Side-chain changes in an antibody Fv modelled against a DUF4258 protein

The target is a bacterial DUF4258 domain-containing protein, possibly a single domain of it.

Target sequence: MNFIISAHAMQRSTERGIPREMIEEILSNPDKIIDDESGEDGQKVYQSLFTFSNEKTYLVQVFVNVSSEPLVVKTTYRTSKLNKYYES

The site combines a glutamate-rich helical face (Glu21, Glu24, Glu25) with nonpolar Pro19 and Met22. Strands contribute Asp31, Phe50, Thr51, Phe52 and Arg78, and a loop adds Ser53 and Asn54.

Starting Fv: VH: EVQLVESGGGLVKPGGSLRLSCAASGFTFSDYWMHWVRQTPEKRLEWVATIYKDGGSTYFPDSVKGRFTISRDNAKNSLYLQMNSLRAEDTAVYYCARLYFFKDKEVYFFMDVWGQGTTVTVSS VL: DIVMTQTPLSLSVTPGQPASISCKSSQRLLDDGGGYFLNWYLQKPGQSPQLLIYYVSNRESGVPDRFSGSGSGTDFTLKISRVEAEDVGVYYCMQHLYYPYTFGGGTKVEIK

Computed backbone of the complex, before any changes:
Amino acid sequence: MNFIISAHAMQRSTERGIPREMIEEILSNPDKIIDDESGEDGQKVYQSLFTFSNEKTYLVQVFVNVSSEPLVVKTTYRTSKLNKYYES
Amino acid sequence: EVQLVESGGGLVKPGGSLRLSCAASGFTFSDYWMHWVRQTPEKRLEWVATIYKDGGSTYFPDSVKGRFTISRDNAKNSLYLQMNSLRAEDTAVYYCARLYFFKDKEVYFFMDVWGQGTTVTVSS
Amino acid sequence: DIVMTQTPLSLSVTPGQPASISCKSSQRLLDDGGGYFLNWYLQKPGQSPQLLIYYVSNRESGVPDRFSGSGSGTDFTLKISRVEAEDVGVYYCMQHLYYPYTFGGGTKVEIK
Repeated sequence: MNFIISAHAMQRSTERGIPREMIEEILSNPDKIIDDESGEDGQKVYQSLFTFSNEKTYLVQVFVNVSSEPLVVKTTYRTSKLNKYYES
Repeated sequence: EVQLVESGGGLVKPGGSLRLSCAASGFTFSDYWMHWVRQTPEKRLEWVATIYKDGGSTYFPDSVKGRFTISRDNAKNSLYLQMNSLRAEDTAVYYCARLYFFKDKEVYFFMDVWGQGTTVTVSS
Repeated sequence: DIVMTQTPLSLSVTPGQPASISCKSSQRLLDDGGGYFLNWYLQKPGQSPQLLIYYVSNRESGVPDRFSGSGSGTDFTLKISRVEAEDVGVYYCMQHLYYPYTFGGGTKVEIK
């Protein structure tokens, strides 16, 4: 999957435990794609559940502008608060 | 069983080019990201390239970016490293390595299989 | 780039005695338990590197329990409780999260 991400956004993603390889996997094989809270066309959130080695499960989210080619990854986020995944 | 075998190393002059190959067997090659990692004569290990499962995305450190390209042919279970504009500091043993990333949504993120290496010497 | 600094550079150990190898990163790695992506590789004489420990402290399949890893933040340690002849080689730590991925300089372990 081809995408653009700024160096700043990639650094922050890395700090959140979301390496570039994980972004690639999520964009290529998401568990779910939902609309961004803004409701604007082309703004999507790609979502997948992952279990890390300490048996912690996180919802990993990739916020994407899909109106661009290649896609623009705006930010990433991960949370152990899984209610959002099941409620969406 | 699971095996990676590199080839194509040799002696080359500065400014020259060389193409390395890595033959994979014993696993579903197209399911895995692949790395090239090199080991200098001083025994330091350096990551030099990464390629996504389908070959669509590639990544490099600044030290080789623009000079090296990585590619794969999943039908032939083969990984390649094209090295151009070679420099003395590119002298190393080059390994291909399989990135073990996921199993059943569990994240592991390590190189679990390495080839035997192929030697590249860049010298006048 | 994250610099991974290993100490000592070499280690000569009497068989049956413990060994300890330090790996320090130039900036904090994540400490949320699953985000460190700090691995240890062993390269035995004449062989390719092989995975020994992943996620700071998890032993790869087939690795004896005399090997243990620990650490957090910037400081990581590999311990061998009783060094055996087959443990000879060069040990490398690696951070596998921040581009470019980087290895420590290696620690050579020898038997006295």

Binder residues carry the label VH or VL, unlabelled residues belong to the target, and numbering is sequential along each chain. All structures and outcomes here come from computation, and none is an experimental measurement.

1. VH p.Phe102Gly, in CDR-H3, decreases predicted affinity relative to the start. The phenylalanine rests against Glu25 and Phe50, whereas the glycine variant cannot be placed reliably. Lost packing and a more flexible loop are both plausible causes. The start remains the running best.

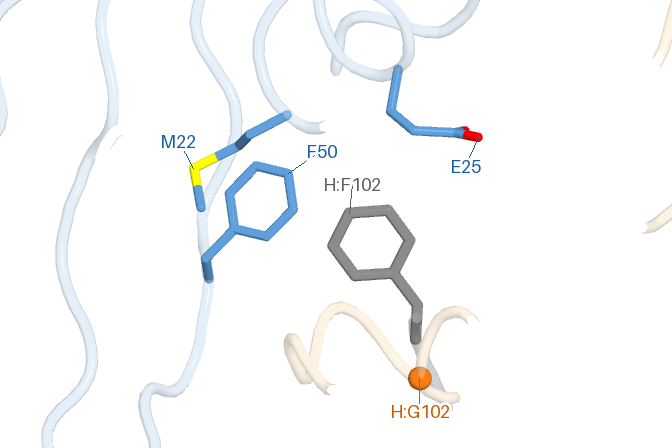
VH p.Phe102Gly near Met22, Glu25 and Phe50, with the old side chain gray, the new residue orange and the target blue. Each close-up shows one of several predicted models, with close polar atoms joined by dashes; only those that persist from model to model count as bonds in the text.

2. With VH p.Glu106Pro, also in CDR-H3, predicted affinity increases greatly, and this variant becomes the running best. Glutamate packs against Thr51, which proline only grazes. Elsewhere, VH Tyr52 gains hydrogen bonds to Glu25 and Asn29 and meets Ser28, while VH Phe102 leaves Glu25 and Phe50 and VH Lys105 loses its salt bridge to Asp31. Proline restricts the backbone, so the benefit probably comes from a reshaped loop.

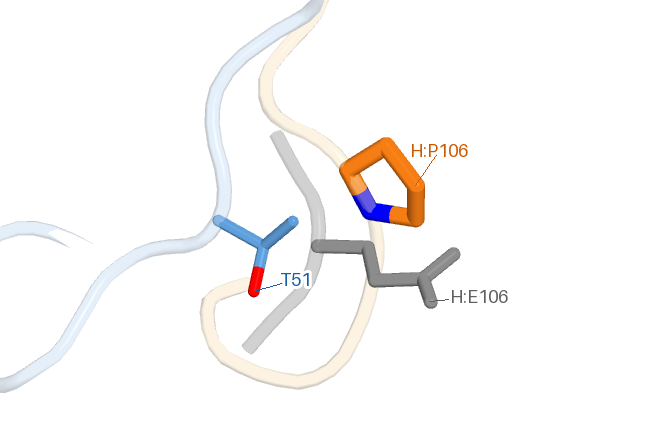
VH p.Glu106Pro beside target Thr51.

3. VH p.Gly56Leu, in CDR-H2, leaves predicted affinity about the same and is not kept. Neither residue makes a lasting target contact, so the added bulk apparently has nothing to cover. VL Tyr98 loses its contact with Gln11 at no evident cost.

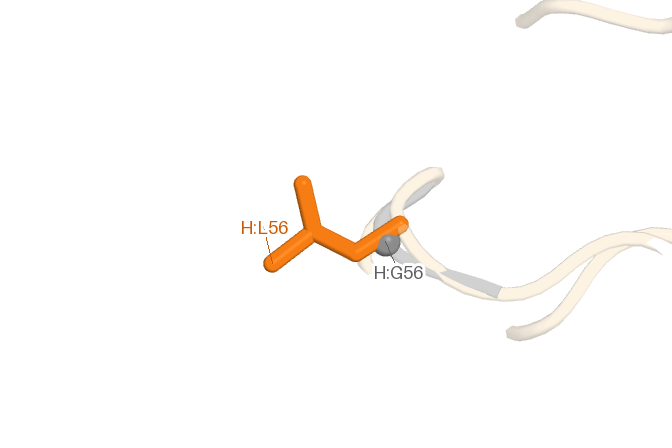
VH p.Gly56Leu, with no target residue near enough to draw.

4. Together, VH p.Lys53Arg in CDR-H2 and VL p.Gly34Ile in CDR-L1 are predicted to stabilize the complex, and both enter the running best. Arginine preserves the lysine's salt bridge to Glu25. Where glycine has no steady partner, isoleucine nestles against Gly17, Phe52, Tyr58 and Arg78, and its backbone hydrogen-bonds to Ser53. The VL Gly33 backbone also bonds to Asn54, although hydrogen bonds from VH Tyr52 to Asn29 and VL Tyr55 to Ser53 disappear. Covering this partly aromatic patch may help, but neither change is tested alone.

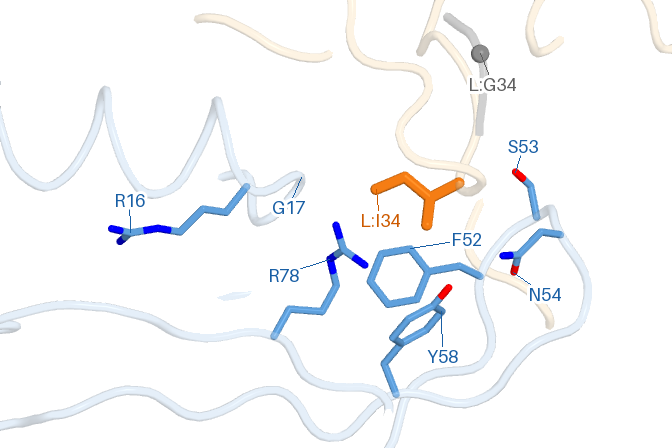
VL p.Gly34Ile near target Gly17, Phe52, Ser53, Tyr58 and Arg78, with the old binder overlaid on the new pose.

5. VL p.Phe37Tyr, in CDR-L1, is computed to be roughly neutral and is not carried forward. The phenylalanine has no persistent contact in the running best, and tyrosine merely brushes Phe52. The added hydroxyl finds no target partner, and the VL Gly33 backbone bond to Asn54 is lost.

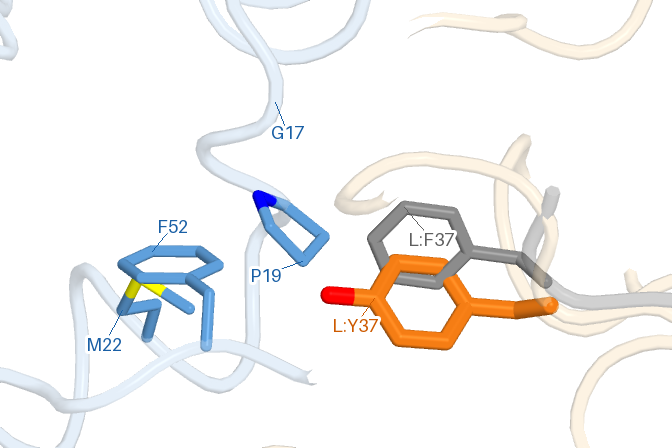
VL p.Phe37Tyr near target Gly17, Pro19, Met22 and Phe52.

6. Predicted affinity decreases with VH p.Lys103Arg in CDR-H3, so lysine stays. It forms a salt bridge to Asp31, lies against Phe50, and hydrogen-bonds to Ser48 and the Asn29 backbone. Arginine retains all but the Ser48 bond. Since the charge is unchanged, the broader guanidinium group may simply fit less well.

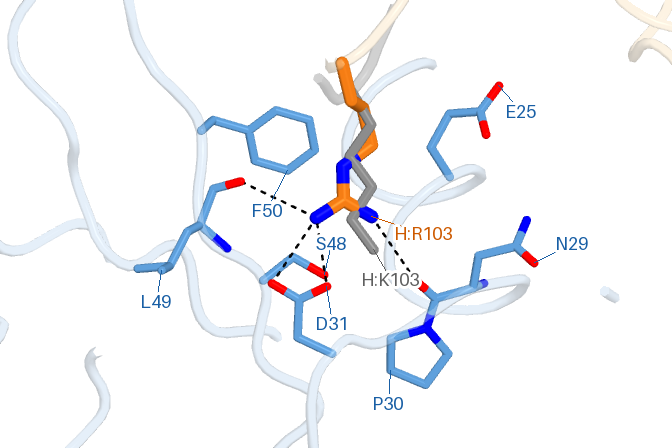
VH p.Lys103Arg among target Asn29, Asp31, Ser48 and Phe50.

7. VH p.Val107Glu, in CDR-H3, is predicted to destabilize the complex and is set aside. Valine covers Met22 and Phe50 while pairing backbone to backbone with Thr51. Glutamate trades these for packing on Phe52 and Ser53 and hydrogen bonds to Ser53. The CDR-L1 backbone bonds to Ser53 and Asn54 also go. The new polar contacts seem a poor exchange for nonpolar burial and backbone pairing.

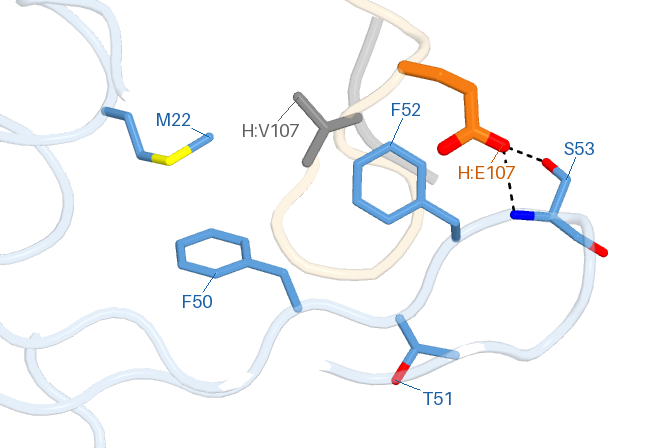
VH p.Val107Glu near target Met22 and Phe50 through Ser53.

8. The CDR-H3 change VH p.Pro106Gln is computed to be unfavorable, and proline is retained. Glutamine makes more direct contact than proline, packing against Thr51 and bonding to the backbones of Thr51 and Phe52. However, VH Phe102 and VH Lys105 resume their starting contacts, while VH Phe101 loses Phe50 and VH Lys103 loses Asp31 and Phe50. This suggests that proline matters through the way it positions its neighbors.

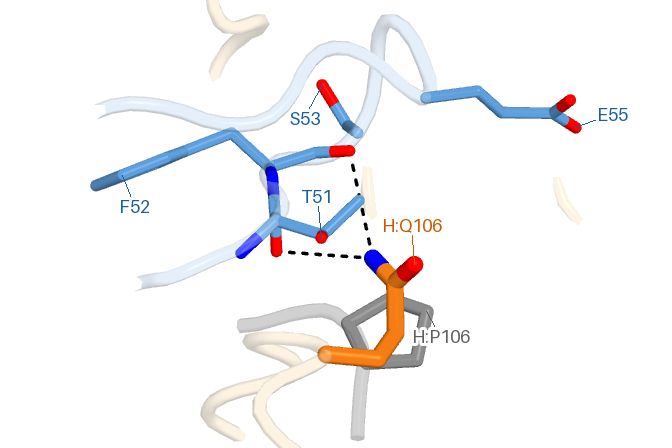
VH p.Pro106Gln beside target Thr51, Phe52, Ser53 and Glu55.

9. Combining VH p.Arg53Tyr in CDR-H2 with VL p.Ile34Asp in CDR-L1 decreases predicted affinity, and neither is kept. Tyrosine replaces the Glu25 salt bridge with packing there and hydrogen bonds to Glu25 and Asn29. Aspartate abandons the patch that isoleucine covers and only skims Ser53 and Asn54. Lost charge pairing, lost packing or both could be responsible.

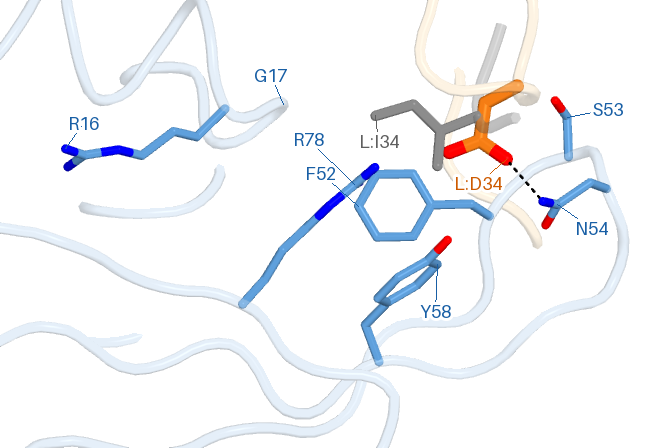
VL p.Ile34Asp near target Gly17, Phe52, Ser53, Asn54, Tyr58 and Arg78.

10. VH p.Tyr59Val in CDR-H2 with VH p.Leu99Val in CDR-H3 is predicted to destabilize the complex severely, so the running best stands. VH Val59 still meets Arg20 but cannot supply the tyrosine's hydrogen bond to Glu24. VH Val99 loses the leucine's faint contact with Glu21, and VH Ser57 releases the Met1 backbone. Shortening both side chains may loosen the fit against the helical face, though their separate shares are unknown.

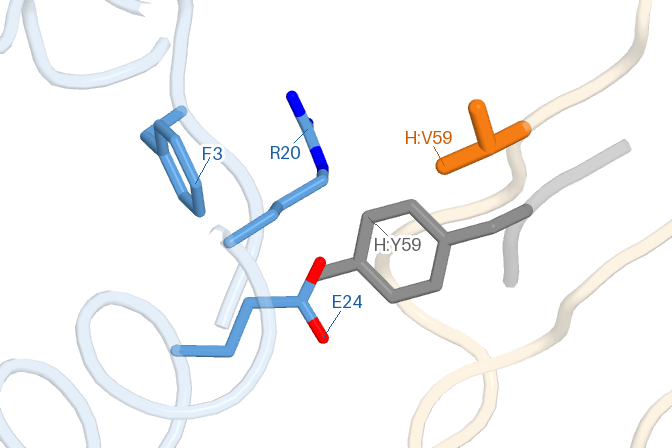
VH p.Tyr59Val near target Phe3, Arg20 and Glu24.

11. Predicted affinity holds about level with VH p.Tyr59Trp in CDR-H2 plus VL p.Tyr55Glu in CDR-L2, and the pair is not adopted. Tryptophan lacks the Glu24 hydrogen bond but spans Arg20 and Glu21, while glutamate keeps little of VL Tyr55's contact with Ser53. VH Leu99 now packs against Glu21, and VH Lys103 against Glu25. The Met1 bond is again lost, so the missing hydrogen bonds alone are unlikely to explain variant 10. Extra packing may compensate here.

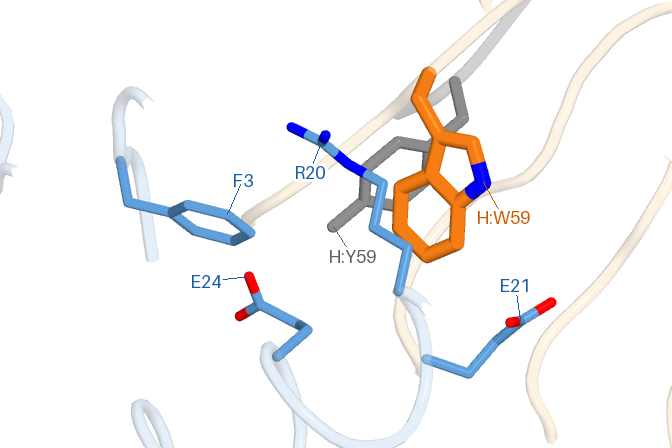
VH p.Tyr59Trp near target Phe3, Arg20, Glu21 and Glu24.

12. VH p.Lys103Glu, in CDR-H3, is computed to be strongly unfavorable and is dropped. The variant has no reliable pose to compare with the lysine's network around Asp31. Reversing the charge would turn a salt bridge into a meeting of carboxylates, which makes repulsion a likely cause.

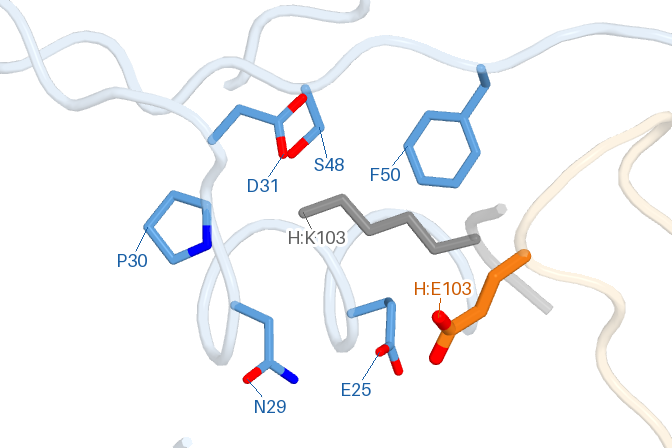
VH p.Lys103Glu near target Glu25, Asn29, Asp31, Ser48 and Phe50.

13. VL p.Gly33Asp, in CDR-L1, is computed to be favorable and joins the running best. Both residues bond to Asn54 through their backbone, and VL Leu30 gains packing against Glu15. The carboxylate makes no salt bridge, so the contacts explain little. Replacing a flexible glycine may steady the loop.

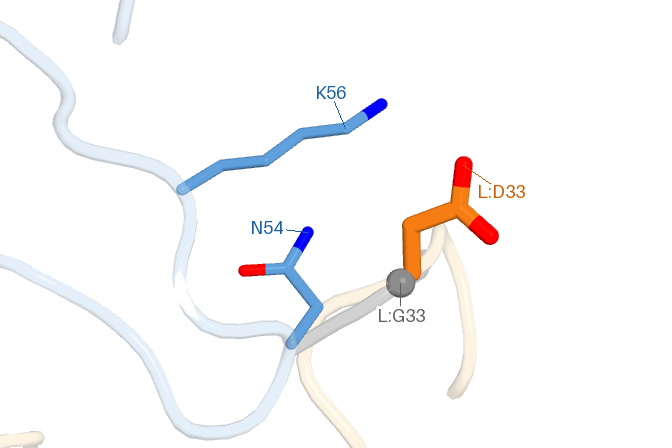
VL p.Gly33Asp beside target Asn54 and Lys56.

14. With VH p.Phe109Tyr in CDR-H3, predicted affinity decreases, and phenylalanine stays. Either ring lies against Pro19 and Glu21. VH Tyr52 regains its bond to Asn29, but VH Val107 loses packing with Phe52 and VL Tyr101 with Glu21. Accommodating the hydroxyl may disturb the surrounding fit.

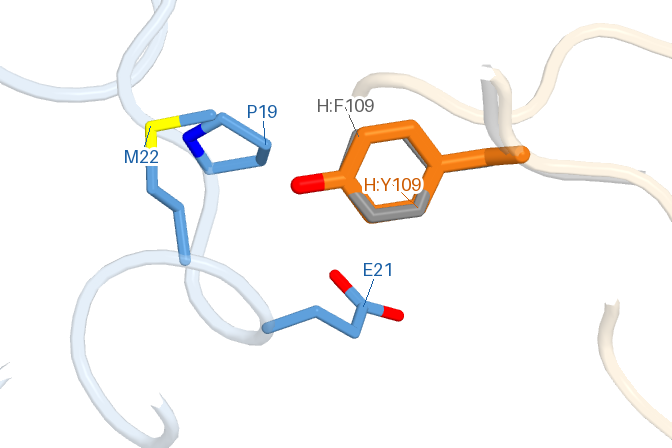
VH p.Phe109Tyr near target Pro19, Glu21 and Met22.

15. Restoring starting residues through VH p.Arg53Lys and VH p.Pro106Glu decreases predicted affinity sharply, and neither reversion is kept. Lysine maintains the Glu25 salt bridge, and glutamate, like proline, hardly meets Thr51. VH Lys105 returns to Asp31 and Thr51, while VH Tyr52 loses Glu25 and Ser28. This partly reverses the shifts of variant 2, which points to the loss of proline, although the lysine may contribute.

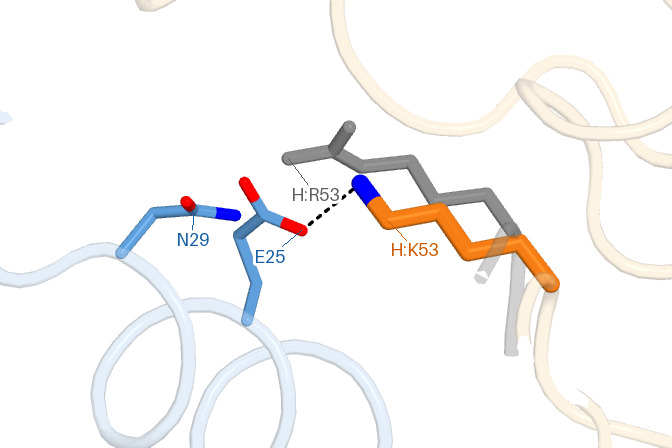
VH p.Arg53Lys beside target Glu25 and Asn29.

16. VH p.His35Arg in CDR-H1 and VL p.Asp32Glu in CDR-L1 are jointly predicted to destabilize the complex and are not retained. Arginine forms a salt bridge with Glu21, which histidine scarcely reaches, and the VL change swaps a glancing contact with Arg78 for one with Asn54. VH Trp33 also engages Glu25, and the VL Asp33 backbone bonds to Tyr58. These gains do not explain the outcome, though crowding by the longer arginine is possible.

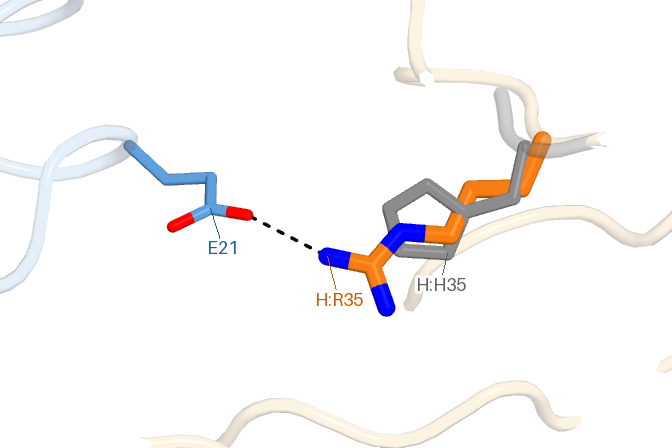
VH p.His35Arg beside target Glu21.

The overall best is variant 13, which carries VH p.Lys53Arg, VH p.Glu106Pro, VL p.Gly33Asp and VL p.Gly34Ile. Its predicted affinity is far above that of the start, and its interface is modelled with confidence.

Final Fv: VH: EVQLVESGGGLVKPGGSLRLSCAASGFTFSDYWMHWVRQTPEKRLEWVATIYRDGGSTYFPDSVKGRFTISRDNAKNSLYLQMNSLRAEDTAVYYCARLYFFKDKPVYFFMDVWGQGTTVTVSS VL: DIVMTQTPLSLSVTPGQPASISCKSSQRLLDDDIGYFLNWYLQKPGQSPQLLIYYVSNRESGVPDRFSGSGSGTDFTLKISRVEAEDVGVYYCMQHLYYPYTFGGGTKVEIK

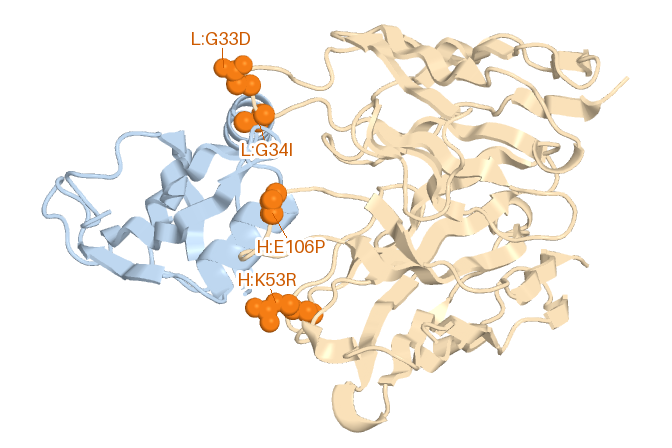
The final complex, with the target pale blue, the binder pale orange and the side chains that differ from the start as orange spheres.

On the target's acidic residues, the predictions favor positive charges and hydrogen-bond donors: VH Arg53 and VH Tyr52 at Glu25, VH Ser57 and VH Tyr59 at Glu24, VL Tyr101 at Glu21, and VH Lys103 at Asp31. The nonpolar surface formed by Pro19, Met22, Phe50 and Phe52 suits VH Phe101, VH Val107, VH Phe109 and, on the evidence of paired changes, VL Ile34. Paired changes also suggest keeping a large aromatic residue at VH 59. VH Pro106 and VL Asp33 are favored too, probably for their influence on loop shape.

The predictions argue against glutamate at VH 103 or VH 107, glutamine or glutamate at VH 106, and glycine at VH 102, at least in the starting loop. Even conservative changes to arginine at VH 103 or tyrosine at VH 109 are computed to be unfavorable. An added hydrogen bond or salt bridge does not by itself raise predicted affinity, especially when the surrounding packing is given up.